# Fourteen mutants of an antibody against a YdhG-like protein

A single arginine stands out on this target: long, positively charged, and set in a loop where one antibody chain can surround it. The target is a YdhG-like domain-containing protein, and the binder is an antibody Fv, a VH paired with a VL. Structures and outcomes alike are computed, with binding effects predicted by scoring modelled interfaces; nothing here is measured.

Target sequence: MTFARDPRVDDYIGALPAWQQEICERVRGLIHDADPAVVETIKRTVQPYFVLDGNVCALLAARDHVNVFLYDGAMVPDPEGIITAGHDNATARTVAFREGEPINERALLAMFRAIIANNRAGGWRKLKADPDRRPGL

Starting binder: VH: QVQLKESGPGLVAPSQSLSITCTVSGLSLTPSFDNWVRQPPGKGLEWLGMIWYRGEKNYNSTLKSRLSISKDNSKSQIFLKMNSLQTIDDARYYCVRNGLSPSQSTYWGQGTLVTVSA VL: QAVVTQESALTTSPGETVTLTCRSSTGAVTEEYSANWVQEKPDHLFTGLIGATSNRLPGVPARFSGSLIGDKAALTITGAQTEDEAIYFCALYGVSGIVFGGGTKLTVL

The two are predicted to dock like this:
Amino acid sequence: MTFARDPRVDDYIGALPAWQQEICERVRGLIHDADPAVVETIKRTVQPYFVLDGNVCALLAARDHVNVFLYDGAMVPDPEGIITAGHDNATARTVAFREGEPINERALLAMFRAIIANNRAGGWRKLKADPDRRPGL
Amino acid sequence: QVQLKESGPGLVAPSQSLSITCTVSGLSLTPSFDNWVRQPPGKGLEWLGMIWYRGEKNYNSTLKSRLSISKDNSKSQIFLKMNSLQTIDDARYYCVRNGLSPSQSTYWGQGTLVTVSA
Amino acid sequence: QAVVTQESALTTSPGETVTLTCRSSTGAVTEEYSANWVQEKPDHLFTGLIGATSNRLPGVPARFSGSLIGDKAALTITGAQTEDEAIYFCALYGVSGIVFGGGTKLTVL
């Protein structure tokens, strides 16, 4: 399936070392496979964000790993334990990938689909109380 | 070796507009994004806004109504325009180039001093 | 409204290890904020040191390192030298733009 590419996301990924480009492009493919309505953008100055009725995930390449930030990731099942960080956060979770680490694509795709389903239902916050207040940063 | 140089008016009368040009020379990484930053005398740094190589802009929300950032890639120039200057706008103004990769260099100009006085 | 806070001044001696910190009023500083560190030396000379929290920029001495310590970003100088006397700014990549801390004046005696 083809998806609309944001040239700024292409530029971000293209500037990375080859192993990080490979991870980012694979994850990018999975995000769009989860739902064809996913849109790419840039937030926090340079970070790729993927959105559908709210944030789904974001990418950040660090020195020795690539972070996939999962928005409202606390609200979806993680039966295979792929989340690596953020367990103390109220809602956001992180899946980090280092050079040579395999991507559990089925588990990650299932998490993206679950987050998107929650977003389309009006967000988990509407089932309890609300609101998503973004950090001042 | 990338170098940035700001060129501005030095002295600006109150309520007038400021225009500064940043000229980039040497081998420059693209794609990139360029920032305007100011430092009032004896104070810290304030980010004013940025422009991507491709032209998309983002501004400090508290100053957005007075700012305009633009560029001319063919001349390797980035422009800052700020309207309605007051003495609180006294500062050294810098352009700053960032690569998109966290392992790429950041380049700062020497800055240009702008003083708002009658 | 986010405020980024740094120590106003620190004093160290040659050969000592010193750590500068950078915190946000909105909560813990995570890798998401992509902390950057910049050094200011006399006559308005700014040099980028660290990007993306921990990436030492090309040409920066190995004694400079960036990290997260607790809920803050940190710049550590391992084996400080007299030429490290400078003002150090952190910058955090916020949702709507870049926010600088107030800067830390480092004195090396």
């Amino acid at each position: 399936m083809t998806f609309a590419r944001d040239p700024r996301v292409d530029d971000y990924i293209g500037a990375l070392p080859a192993w990080q480009q490979e991870i980012c492009e694979r994850v990018r493919g999975l995000i769009h496979d989860a739902d064809p309505a996913v849109v790419e953008t840039i937030k926090r100055t340079v970070q790729p964000y993927f959105v559908l009725d709210g944030n789904v995930c974001a990418l950040l390449a660090a020195r020795d790993h690539v972070n996939v930030f999962l928005y409202d990731g606390a609200m979806v099942p993680d039966p295979e334990g792929i989340i690596t960080a953020g367990h103390d956060n109220a809602t956001a979770r992180t899946v980090a990938f280092r050079e040579g680490e395999p991507i559990n694509e089925r588990a990650l795709l299932a998490m993206f689909r679950a987050i998107i389903a929650n977003n389309r239902a009006g967000g988990w916050r509407k089932l309890k109380a609300d609101p998503d207040r973004r950090p001042g940063l | 070796q990338v170098q940035l140089k700001e060129s501005g008016p030095g002295l600006v009368a109150p309520s007038q507009s400021l225009s500064i040009t940043c000229t980039v020379s040497g081998l420059s990484l693209t794609p990139s994004f360029d920032n305007w930053v100011r430092q009032p005398p004896g104070k810290g740094l304030e980010w004013l806004g940025m422009i991507w190589y491709r032209g998309e802009k983002n501004y400090n929300s508290t100053l957005k109504s007075r700012l305009s950032i633009s560029k001319d890639n063919s001349k390797s120039q980035i422009f800052l325009k700020m309207n309605s200057l007051q003495t609180i706008d006294d500062a050294r103004y810098y352009c700053v180039r960032n690569g998109l990769s966290p392992s790429q260099s950041t380049y700062w100009g020497q800055g240009t001093l702008v003083t708002v006085s009658a | 409204q986010a405020v980024v806070t740094q120590e106003s001044a620190l004093t160290t001696s040659p050969g000592e290890t010193v750590t500068l910190t950078c915190r946000s009023s909105t909560g813990a500083v995570t890798e998401e904020y992509s902390a950057n560190w910049v050094q200011e030396k006399p006559d308005h000379l700014f040099t980028g040191l660290i990007g993306a929290t921990s990436n030492r920029l090309p040409g920066v001495p190995a004694r400079f390192s960036g990290s997260l310590i607790g809920d803050k970003a940190a710049l550590t100088i391992t084996g400080a030298q007299t030429e490290d006397e400078a003002i150090y700014f952190c910058a955090l990549y916020g949702v709507s733009g870049i926010v600088f801390g107030g800067g830390t004046k480092l004195t090396v005696l």

Residues are numbered sequentially along each chain, not by an antibody scheme. The arginine is the target's R44. In the starting model, VL E32, Y33 and Y93 gather around it. VH covers the neighboring ground: a helix carrying R8 and D11, and a strand carrying I42 and V46. Each mutant below is built on the incumbent, the best design so far, and replaces it only if it is predicted to bind better.

1. Briefly: VH Q104R + VL G94V and binding? Predicted to impair it, so the starting design stays the incumbent. VH position 104, in CDR-H3, has no steady target contact before or after. VL G94, in CDR-L3, lightly touches the target's R44, T45 and L137, while V94 reaches only R44. VL E32 also loses its backbone hydrogen bond to the target's Q47. These losses may explain the drop, though the pair can't be separated.

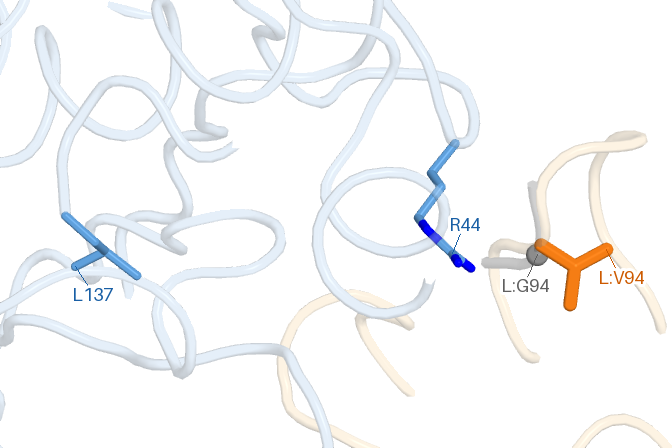
VL G94V near the target's R44 and L137, with the old side chain in gray, the new one in orange and target residues in blue. Only one of the repeated predictions is pictured each time, with dashes for its possible hydrogen bonds; only those that persist from model to model count as bonds in the text.

2. What does VH E56K + L100V do to binding? It weakens it greatly, by prediction, and the incumbent stays. In CDR-H2, E56 forms a salt bridge with the target's R8; K56 puts a second positive charge beside that arginine. In CDR-H3, L100 sits firmly against D11, whereas the smaller V100 makes only light contact with D11, Y12 and A15. Repulsion between K56 and R8 is a likely contributor, but the smaller side chain at 100 may matter too.

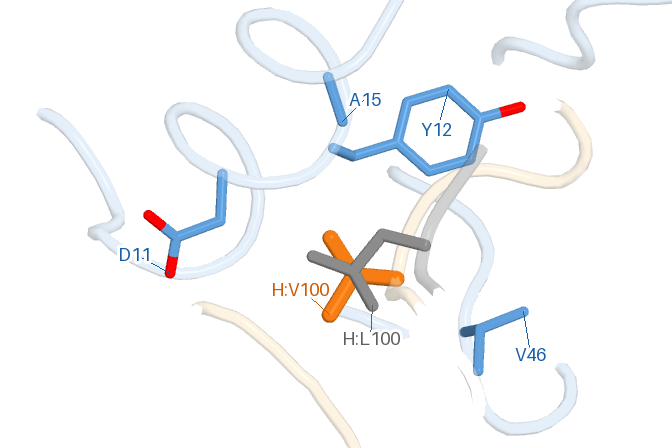
VH L100V near the target's D11, Y12, A15 and V46.

3. What does VH F33K do to the binder's affinity for the target? It lowers it sharply, according to the model, so the incumbent is unchanged. F33, in CDR-H1, lies against the target's T45 and V46. The model can't settle on a position for K33, and no dependable contact replaces those two. A plausible reason is that a charged lysine is a poor substitute for an aromatic ring beside a nonpolar valine.

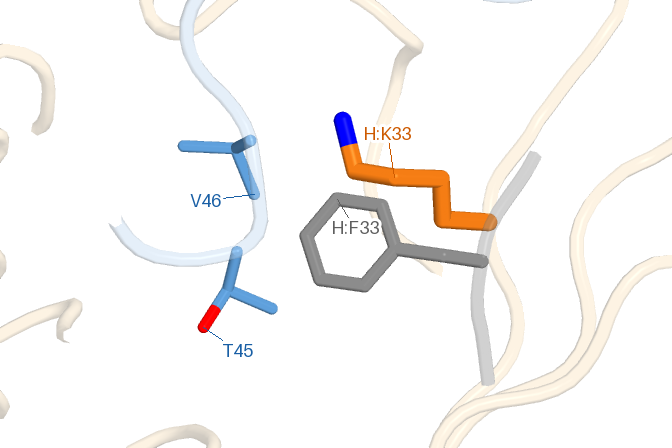
VH F33K near the target's T45 and V46.

4. Would the binder bind better or worse after VH R54K + VL I98R? Much worse, the prediction says, and the incumbent holds. In CDR-H2, R54 contacts the target's P7 and D11 and forms a salt bridge with D11. K54 keeps the salt bridge but loses P7. VL position 98, in CDR-L3, only grazes T45 either way. Nearby, VH P31 and L100 lose D11, and S101 loses A15. Since the charge pairing survives, the thinner packing around the helix is the likelier cause, though neither mutation is tested alone.

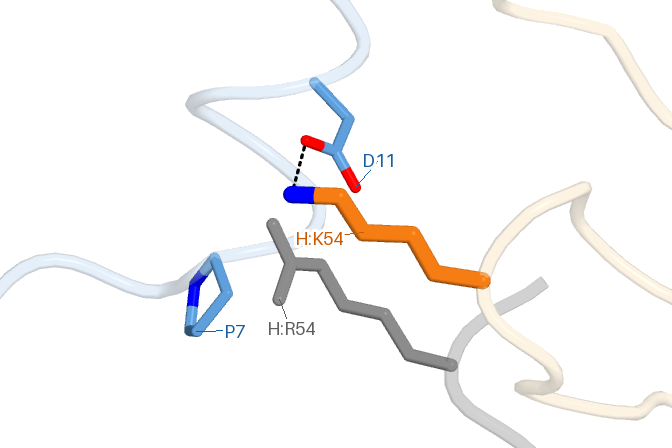
VH R54K near the target's P7 and D11.

5. Up, down, or flat: binding after VL L92I + V95G? Down, by prediction, leaving the incumbent in place. Both positions are in CDR-L3 and both meet the target's L137 at the start, L92 through its side chain and V95 through a backbone-to-backbone hydrogen bond. I92 has no steady contact, and G95 merely skims R44. Glycine has no side chain to offer, which may contribute, but the two changes arrive together.

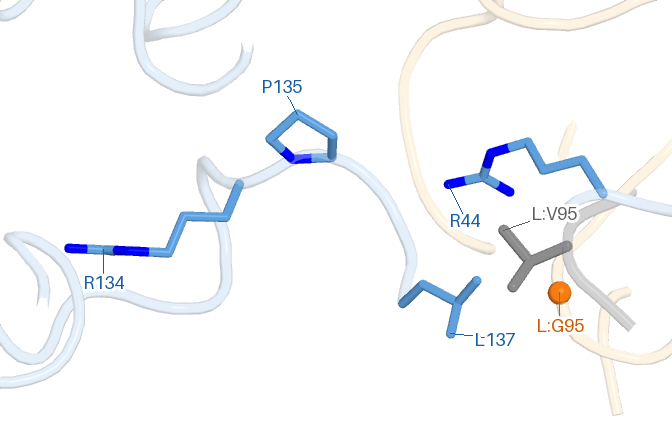
VL V95G near the target's R44, R134, P135 and L137.

6. Could you give me your best estimate of whether VH F33I strengthens, weakens or preserves binding to the target? It roughly preserves it, by this estimate, and the incumbent stays. I33 still rests against the target's V46 but gives up T45, and VH E56 loses its salt bridge with R8. Isoleucine, like phenylalanine, is nonpolar, which probably lets it keep the valine covered.

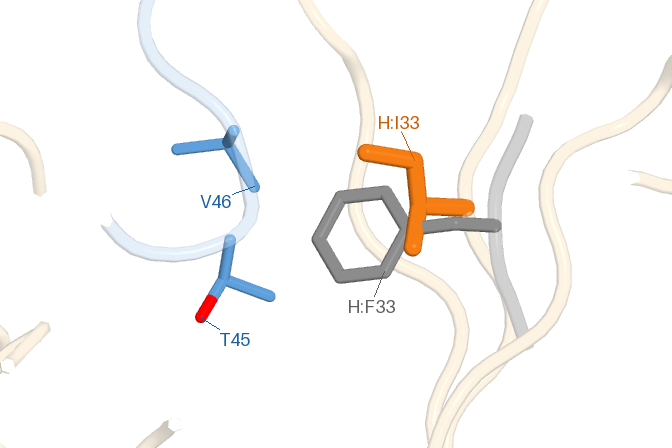
VH F33I near the target's T45 and V46.

7. Briefly: VL G94F and binding? Predicted to improve it, so G94F is carried forward in a new incumbent. The contacts only partly account for this. F94 itself has just a light touch on the target's R44, where G94 also reached T45 and L137. Next to it, VL V95 now packs against R44, but VL Y33 lets go of that arginine and VH E56 loses its salt bridge with R8. An aromatic ring near an arginine can be favorable, yet the listed contacts don't show a clear source for the gain.

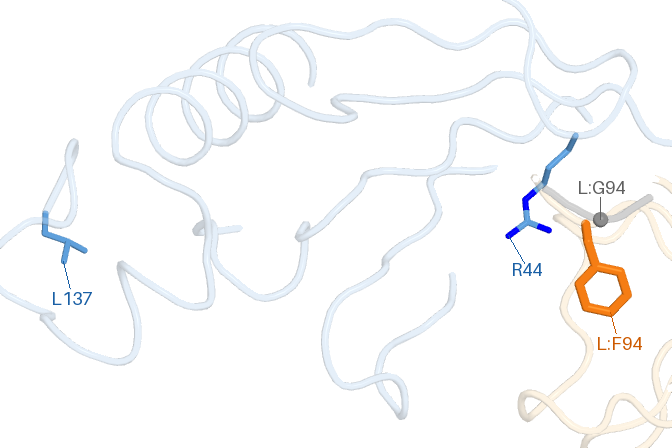
VL G94F near the target's R44 and L137.

8. What does VH W52D + VL E32Q do to binding? Nothing notable; predicted binding holds about steady, and the incumbent remains. W52, in CDR-H2, covers the target's R8, I42 and V46, while D52 keeps only a faint contact with R8. In CDR-L1, Q32 retains E32's packing against R44 and F69, its backbone hydrogen bond to Q47 and its side-chain bond to Y71, then adds side-chain bonds to Q47 and Y49. VH L100 also gains V46. Losses on one chain may be offset by gains on the other.

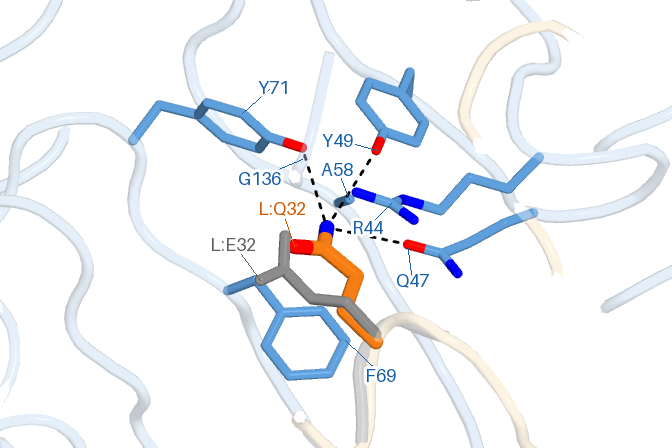
VL E32Q near the target's R44, Q47, Y49, A58, F69, Y71 and G136.

9. What does VL V95I do to the binder's affinity for the target? Nothing meaningful; it is predicted to stay about level, and the incumbent is kept. V95 packs against the target's R44. I95 reaches K43 and Y49 as well, and its backbone hydrogen bonds with that of R44. The larger nonpolar side chain finds more to touch, but the contacts don't explain why this brings no predicted gain.

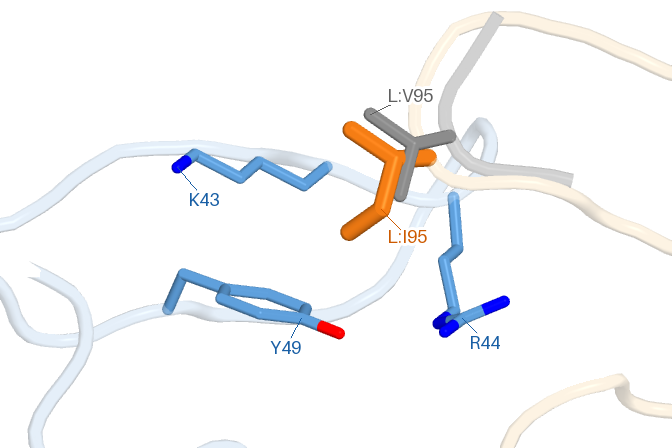
VL V95I near the target's K43, R44 and Y49.

10. Would the binder bind better or worse after VH S101P + VL E32R? Worse, apparently, in the model's ranking, and the incumbent stays. In CDR-H3, S101 packs against the target's A15 and hydrogen-bonds to its backbone; P101 moves to Y12 instead, while VH P102 gains P17. R32 keeps its contacts with R44 and F69 and its backbone bond to Q47, but loses the bond to Y71 and sets like charges side by side at R44. VL N55 also loses R63. Charge repulsion is a reasonable suspect, but the serine's lost hydrogen bond could share the blame.

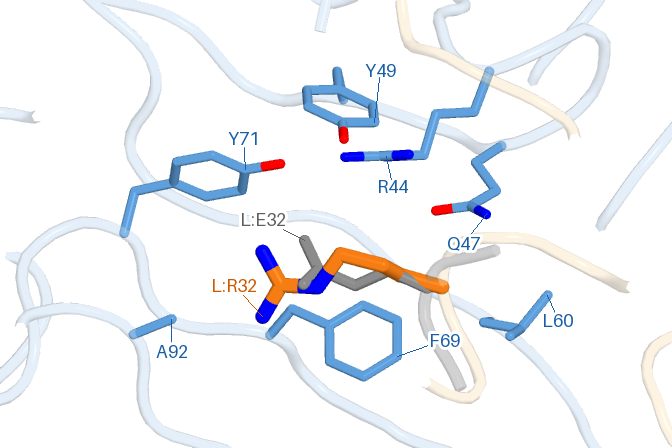
VL E32R near the target's R44, Q47, Y49, L60, F69, Y71 and A92.

11. Up, down, or flat: binding after VH F33R? Down, and by a large predicted margin, so the incumbent stands. R33 holds on to the target's V46 but loses T45. Elsewhere, VH E56 regains its salt bridge with R8 and N58 picks up T45, while P31 loses D11 and W52 loses V46. Placing a positive charge against a nonpolar valine probably costs more than these gains return.

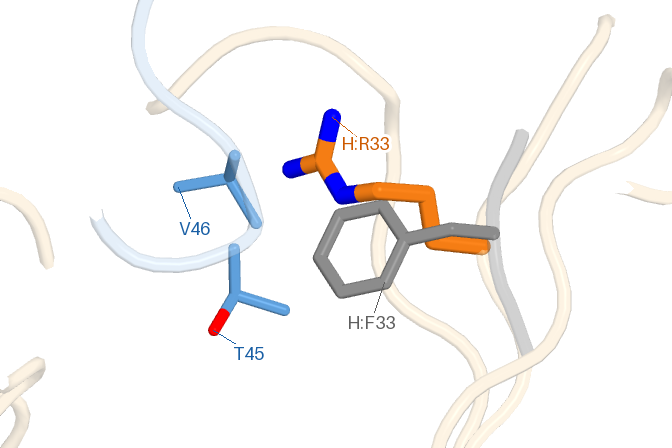
VH F33R near the target's T45 and V46.

12. Could you give me your best estimate of whether VL E32Q + V95I strengthens, weakens or preserves binding to the target? Strengthens, by this estimate, so both mutations join G94F in the new incumbent. Q32 still packs against the target's R44 and F69 and now Y71, keeps its backbone bond to Q47, and hydrogen-bonds through its side chain to Y49 and Y71. I95 spreads over K43, R44 and Y49, and VH R54 adds packing on D11. Glutamine's uncharged, polar side chain seems suited to this spot. V95I alone looked flat, so E32Q or the pairing may drive the gain, but E32Q is never tried alone.

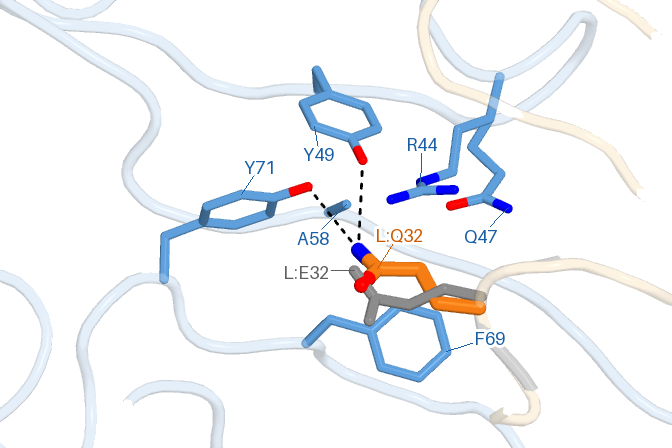
VL E32Q near the target's R44, Q47, Y49, A58, F69 and Y71.

13. Briefly: VH F33L + W52D and binding? Predicted to impair it badly, and the incumbent is retained. L33 keeps the target's V46 but not T45. D52 again gives up I42 and V46, with only a slight touch on R8. VH R54 loses its packing on D11, and P102 loses A62. Swapping a large aromatic for a small charged side chain beside I42 and V46 is the likelier problem, though the leucine can't be cleared.

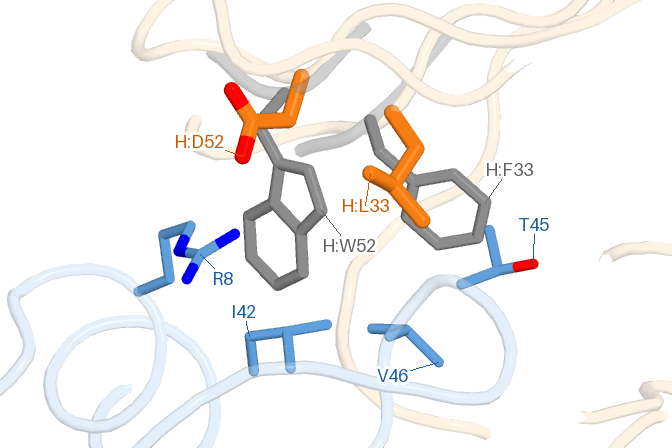
VH F33L and W52D near the target's R8, I42, T45 and V46.

14. What does VH R54Y + S103F do to binding? It weakens it greatly, by prediction, and the incumbent stays. Y54 hydrogen-bonds to the target's D11 but loses the packing on P7 and D11 and the salt bridge. In CDR-H3, S103 has no steady contact, while F103 lands on L16, P17, A62 and R63. VL Q32 loses Y71. Tyrosine is neutral and can't replace arginine's charge pairing with D11, which may outweigh the new contacts made by F103.

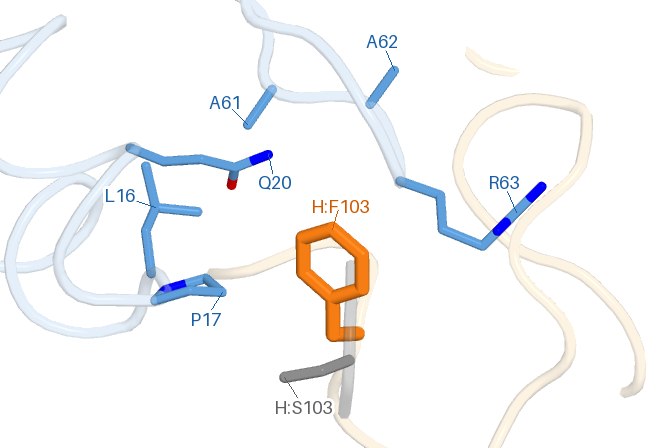
VH S103F near the target's L16, P17, Q20, A61, A62 and R63.

The best design is therefore the start plus three VL mutations, E32Q + G94F + V95I, with VH unchanged. It is predicted to bind far better than the start.

Final binder: VH: QVQLKESGPGLVAPSQSLSITCTVSGLSLTPSFDNWVRQPPGKGLEWLGMIWYRGEKNYNSTLKSRLSISKDNSKSQIFLKMNSLQTIDDARYYCVRNGLSPSQSTYWGQGTLVTVSA VL: QAVVTQESALTTSPGETVTLTCRSSTGAVTEQYSANWVQEKPDHLFTGLIGATSNRLPGVPARFSGSLIGDKAALTITGAQTEDEAIYFCALYFISGIVFGGGTKLTVL

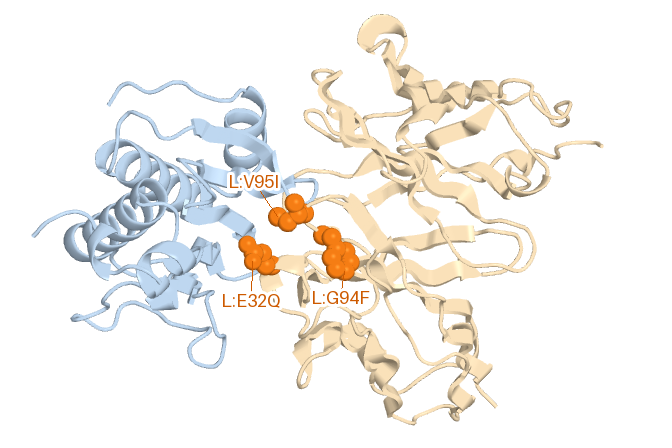
The whole final complex, with the target in pale blue, the binder in pale orange, and the side chains that differ from the start as orange spheres.

What does this target want from a binder? Around R44, the predictions favor a VL surface that is polar but uncharged at position 32, where glutamine can bond to Y49 and Y71. They favor phenylalanine at 94, for reasons the contacts leave open, and a branched nonpolar residue at 95, where valine and isoleucine look equivalent when swapped alone. Arginine at 32, valine at 94 and glycine at 95 each appear in weaker mutants, but always with a partner mutation.

On the VH side, position 33 calls for a nonpolar side chain against V46: phenylalanine and isoleucine score alike, while lysine and arginine are costly on their own. Arginine at 54 looks hard to replace beside P7 and D11, since both substitutes fall far behind, again in company. Tryptophan at 52 seems worth keeping over I42 and V46, with the caveat that its loss looks tolerable alongside E32Q. At 56, the safest reading is to avoid a positive charge facing R8. The salt bridge there comes and goes without tracking the predicted outcome, so it looks helpful at most, not decisive.